# A nanobody against ribonuclease Sa

The surface this nanobody covers on its target, the bacterial guanyl-specific ribonuclease Sa, is made of loops that mix charged side chains with aromatic and small residues. Every statement about binding here comes from predicted structures, and nothing has been measured.

Target sequence: MSLSSLPVEAQTAQRLIHAGGPFPYSKDGIVFGNRERLLPRHPRGYYREYTVQTPGSRDRGARRIVCGGQQATAPEACYYTDDHYASFRLIAQ

Starting nanobody: QVQLVESGGGLVQVGGSLRLSCVVSGSIFDPYRVGWYRQAPGKRREMVADISGDGDTYYAGSVKGRFTISRDNAKKTSYLQMNNVKPEDTGVYYCRLIGRISYWGQGTQVTVSS

Residues are numbered sequentially along each chain, without an antibody numbering scheme. Each candidate is built on the current lead, the best design so far, and compared with it.

## 1. What do Y32K, R33S, G53Q and D54E do together?

Computed binding goes down sharply. In the current lead, Y32 rests on target E36, R33 forms a salt bridge with E36, G53 grazes target R35, and D54 pairs with R35. The candidate has no reliable pose, and no single replacement can be blamed.

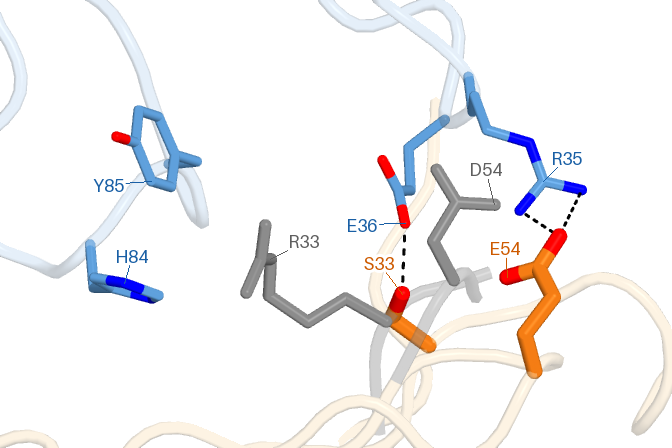
R33S and D54E near target R35, E36, H84 and Y85, with old side chains gray, new ones orange and target residues blue. Dashes in these pictures mark polar contacts in a single prediction; only those that persist from model to model count as bonds in the text.

## 2. How does G99P fare?

It is predicted to destabilize the complex greatly. G99, in CDR3, only brushes target E36 and L38, yet with proline the nanobody finds no dependable placement. Proline restricts the backbone and may distort this loop.

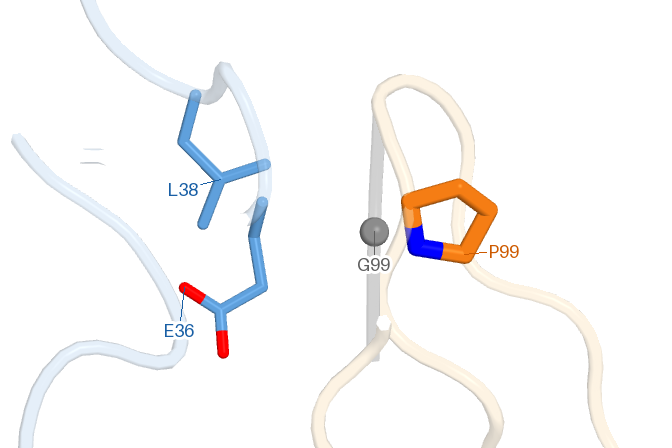
G99P beside target E36 and L38.

## 3. What comes of I98V?

Predicted affinity is essentially unchanged. The shorter valine in CDR3 lies against target A86 as isoleucine does, and the nanobody's framework residue M47 gains contact with target H84. The current lead keeps I98.

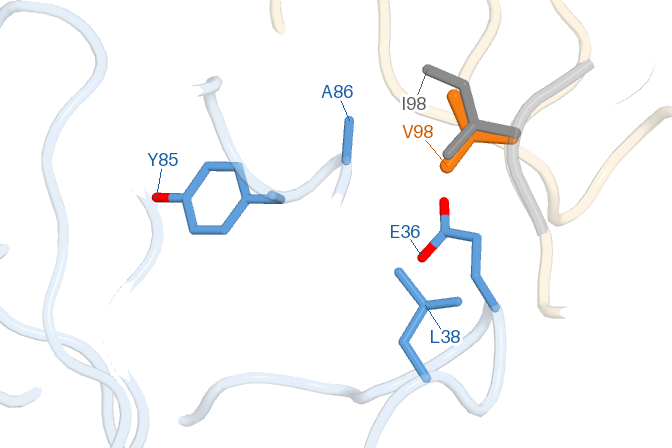
I98V with target E36, L38, Y85 and A86.

## 4. What happens with P31L, G53R, Y58L and G99S?

The modelled interaction gets much weaker, and no trustworthy pose emerges. Of the original residues, only Y58 in CDR2 makes substantial contact, covering target G61, A62 and H84. Losing its ring is a plausible cause, but the other replacements may contribute.

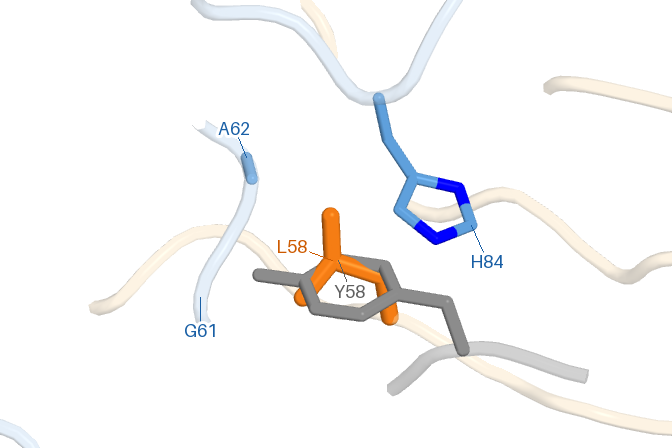
Y58L near target G61, A62 and H84.

## 5. What is the effect of R33N?

Predicted affinity decreases steeply, leaving the pose uncertain. R33, in CDR1, makes a salt bridge and a backbone hydrogen bond to target E36 while leaning on target Y85. Asparagine is polar but probably lacks the necessary reach and charge.

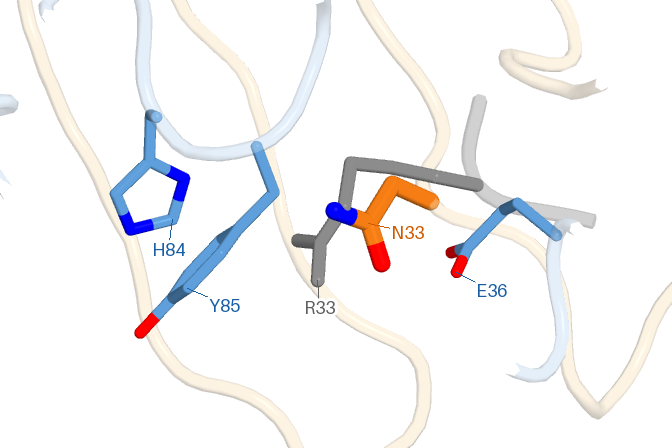
R33N with target E36, H84 and Y85.

## 6. How does R33L compare?

Computed binding goes far down, again without a reliable pose. Leucine could in principle lie against target Y85, but it cannot pair with target E36. With both neutral substitutes faring poorly, arginine's long, charged side chain appears important.

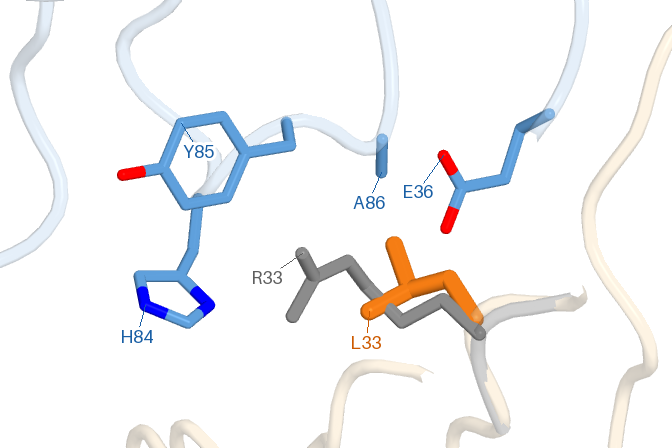
R33L with target E36, H84, Y85 and A86.

## 7. What does Y58N do?

The modelled interaction gets far weaker, and the nanobody's placement becomes unclear. Tyrosine spreads a flat ring over target G61, A62 and H84. The small asparagine presumably cannot cover that patch.

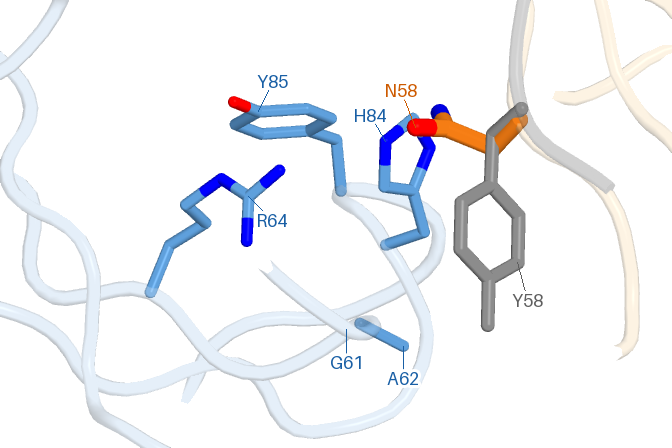
Y58N, laid onto the earlier design's pose, near target G61, A62 and H84.

## 8. What follows from D56E?

Computed binding stays about level. D56 in CDR2 hardly reaches target K27, whereas the longer glutamate forms a salt bridge with it. The nanobody's M47 and D54 also gain packing on target H84 and R35, respectively. Exposed charge pairs often add little because water competes for them, which may apply here. D56 stays.

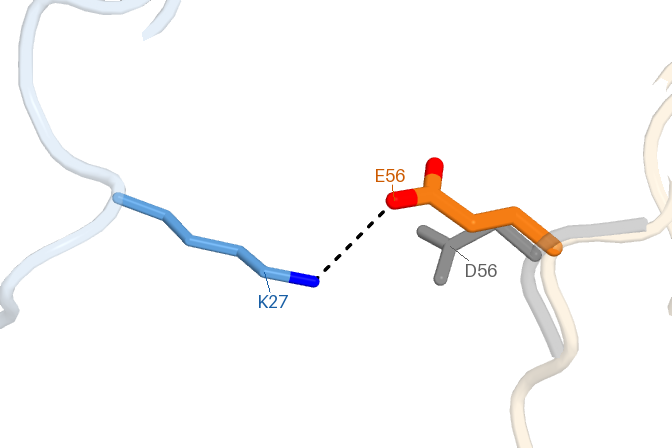
D56E beside target K27.

## 9. How does P31E turn out?

Predicted affinity decreases. At this CDR1 position, proline and glutamate both merely skim target R35 and E36, and no salt bridge forms. The contacts do not explain the loss.

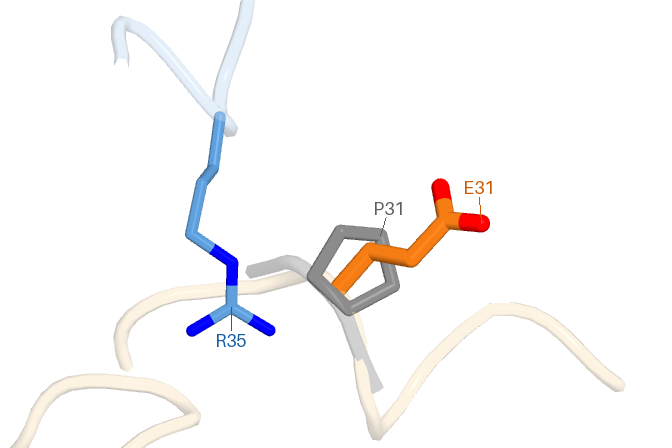
P31E beside target R35.

## 10. What happens with D50Y?

This replacement is predicted to destabilize the complex severely. D50, in CDR2, sits against target H84 and hydrogen bonds to it. Tyrosine yields no credible pose, perhaps because it removes the carboxylate and crowds the histidine.

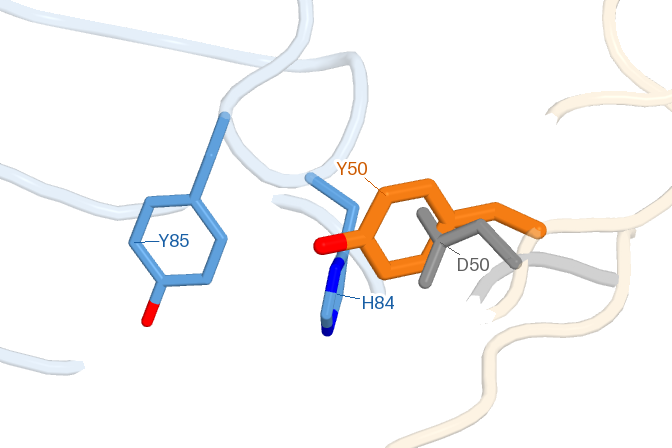
D50Y with target H84 and Y85.

## 11. What is the result of G99F?

Computed binding goes up, and this candidate becomes the current lead. Where glycine has no side chain, phenylalanine lays a ring against target E36 and R37. The nanobody's R100 gains a hydrogen bond between its backbone and that of E36, its I98 reaches target L38, and its R33 packs against E36.

The nanobody gives up Y32's contact and R33's backbone hydrogen bond with E36. The closer fit of CDR3 seems to outweigh these losses.

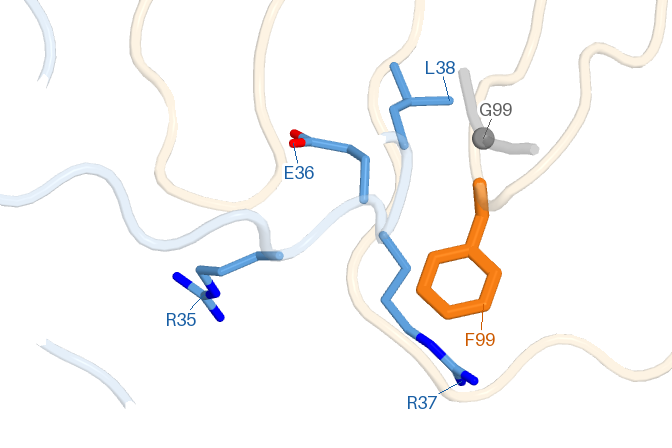
G99F with target R35, E36, R37 and L38.

## 12. What do P31S, D50Q, S52K and T57D do together?

Predicted affinity decreases greatly. Q50 hydrogen bonds to the backbone of target D83 instead of to H84, while the new residues at 31, 52 and 57 make no lasting contact. The nanobody's R33 and Y58 gain hydrogen bonds to the target backbone, but R33's bond to target H84 and D54's salt bridge with target R35 disappear. Disruption around H84 may matter, though no replacement is isolated.

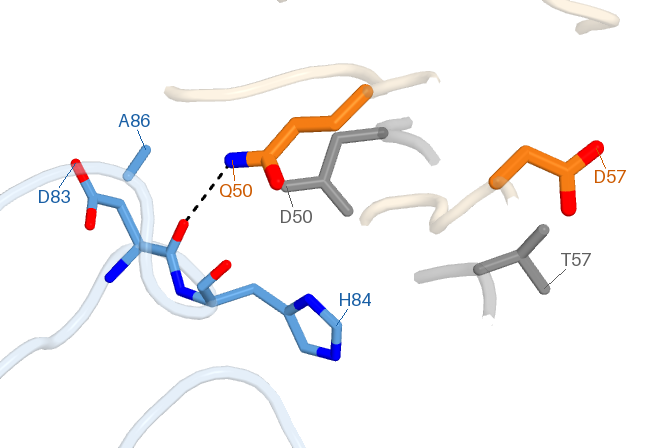
D50Q and T57D near target D83, H84 and A86.

## 13. How does I98M fare?

The modelled interaction gets much weaker. Methionine keeps isoleucine's contacts with target L38 and A86 and also reaches target E36. However, the nanobody's R33 trades its salt bridge with E36 for a backbone hydrogen bond, and its P31 leaves target R35. The longer side chain may be disturbing that charge pair.

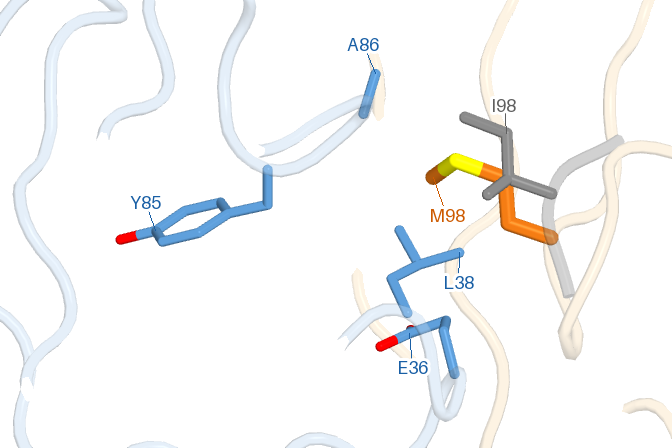
I98M with target E36, L38, Y85 and A86.

## 14. What does I98V do alongside F99?

Predicted affinity increases, and V98 is carried forward. Valine still touches target L38 and A86. The nanobody's R96 now forms a salt bridge with target D83 and rests on A86, while its M47 meets target H84.

A smaller side chain may let these neighbors approach. The same replacement is neutral in candidate 3, so its value appears to depend on F99.

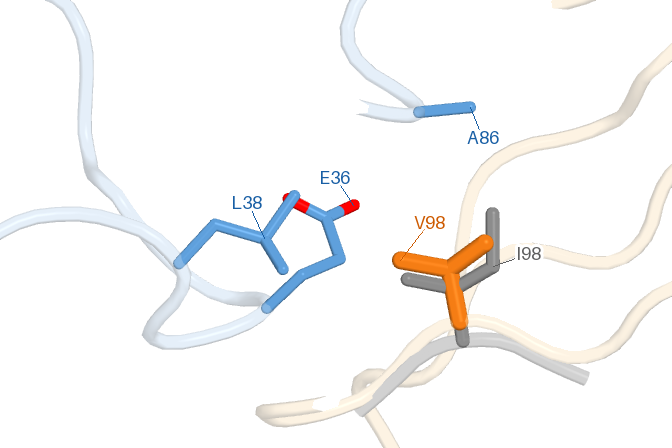
I98V with target E36, L38 and A86.

## 15. What comes of P31N?

Computed binding goes down. Proline lies against target R35, which asparagine only grazes. The nanobody's Y32 and R33 gain other contacts along that loop, but R33 loses its salt bridge with target E36 and R100 leaves target R37. Those losses may account for the decline.

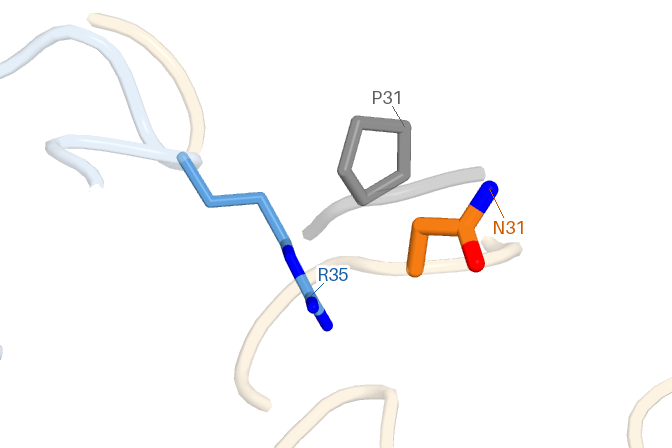
P31N beside target R35.

## 16. What happens with D56K, R96G, F99Y and R100Y?

The set is predicted to destabilize the complex heavily, and no convincing pose remains. D56 makes little contact, but R96 pairs with target D83, and F99 and R100 both engage target E36 and R37. Altering so much of CDR3 is a likely cause, though the individual effects cannot be separated.

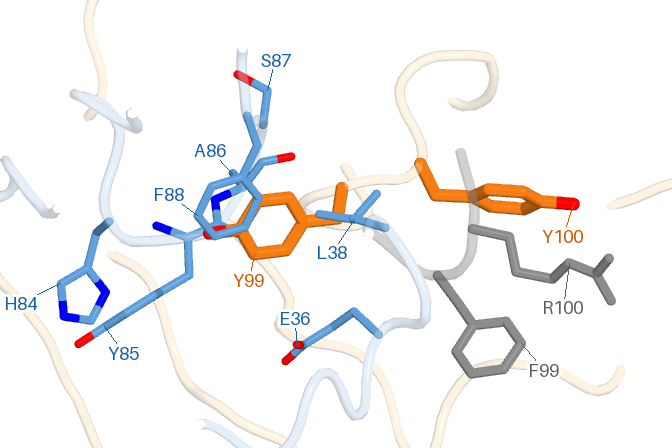
F99Y and R100Y, laid onto the earlier design's pose, near target E36, L38, H84 and Y85.

## 17. What do F29S, P31N, V34I and I101R do together?

The modelled interaction gets stronger, and all four replacements enter the current lead. Nanobody positions 29 and 34 have no stable target contact before or after, and position 101 only skims target L38. N31 rests on target R35 as proline does.

The contacts do not explain the gain. Since P31N alone lowers predicted affinity, its companions may compensate, perhaps by shaping the loops.

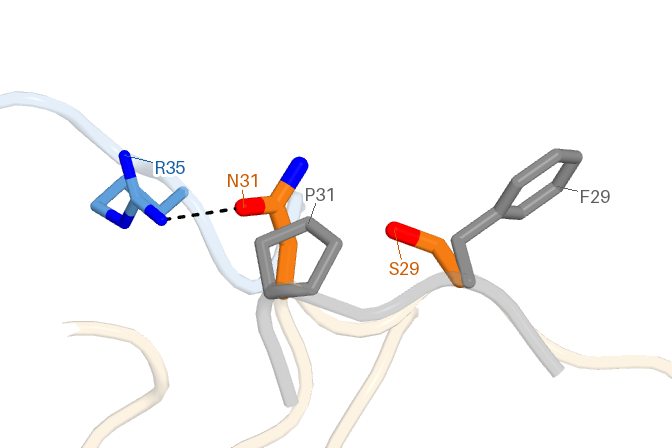
P31N and F29S, with target R35.

## 18. What is the effect of F99G?

Computed binding goes down steeply. Without the ring against target E36 and R37, glycine makes only faint contact with E36 and L38. The nanobody's R96 also loses target D83 and A86, and its V98 loses target L38. This suggests that F99 helps seat the rest of CDR3.

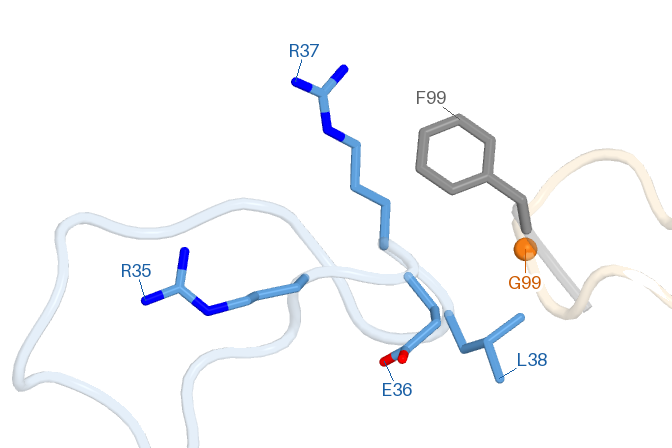
F99G with target R35, E36, R37 and L38.

## 19. How does D50L turn out?

Predicted affinity decreases sharply. Leucine still touches target H84 but cannot hydrogen bond to it. The nanobody's R33 loses its own bond to H84, and its M47 comes away from target D83 and H84. Together with D50Y, this suggests that the site needs aspartate's compact, polar side chain.

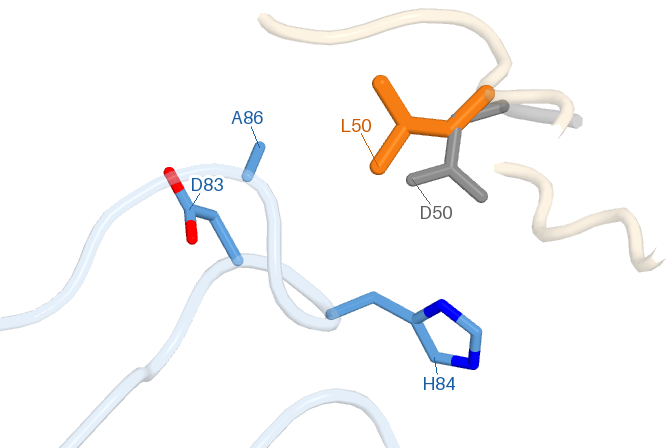
D50L with target D83, H84 and A86.

## The best design

Candidate 17 is the best overall, with F29S, P31N, V34I, I98V, G99F and I101R relative to the start. Its computed binding is far stronger than the starting nanobody's, and its interface is predicted with confidence.

Final nanobody: QVQLVESGGGLVQVGGSLRLSCVVSGSISDNYRIGWYRQAPGKRREMVADISGDGDTYYAGSVKGRFTISRDNAKKTSYLQMNNVKPEDTGVYYCRLVFRRSYWGQGTQVTVSS

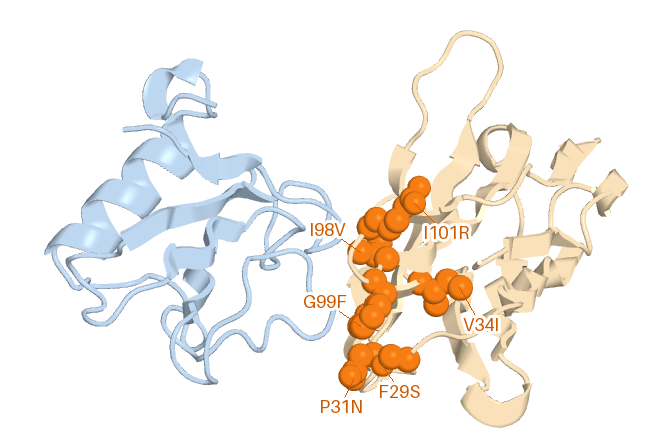
The whole final complex, with the target pale blue, the nanobody pale orange and side chains that differ from the start as orange spheres.

## What this target wants from a binder

The predictions favor a nanobody that holds both the target's R35–L38 loop and its D83–A86 stretch. Arginine at nanobody position 33 links them, pairing with target E36 and contacting H84 and Y85. Around target H84, the models prefer aspartate at nanobody position 50 for hydrogen bonding and tyrosine at 58 for its broad ring.

In CDR3, they favor phenylalanine at 99 against target E36 and R37, with a compact valine at 98 against target L38 and A86. The nanobody's R96 pairs with target D83, its R100 bonds to the backbone of target E36, and its framework K64 pairs with target D59, although none of these three is tested alone.

The predictions argue against neutral substitutes at nanobody position 33, hydrophobic or bulky residues at 50, a small residue at 58, methionine at 98, and glycine or proline at 99. Position 31 depends on its surroundings, and an added salt bridge to target K27 brings no clear predicted benefit.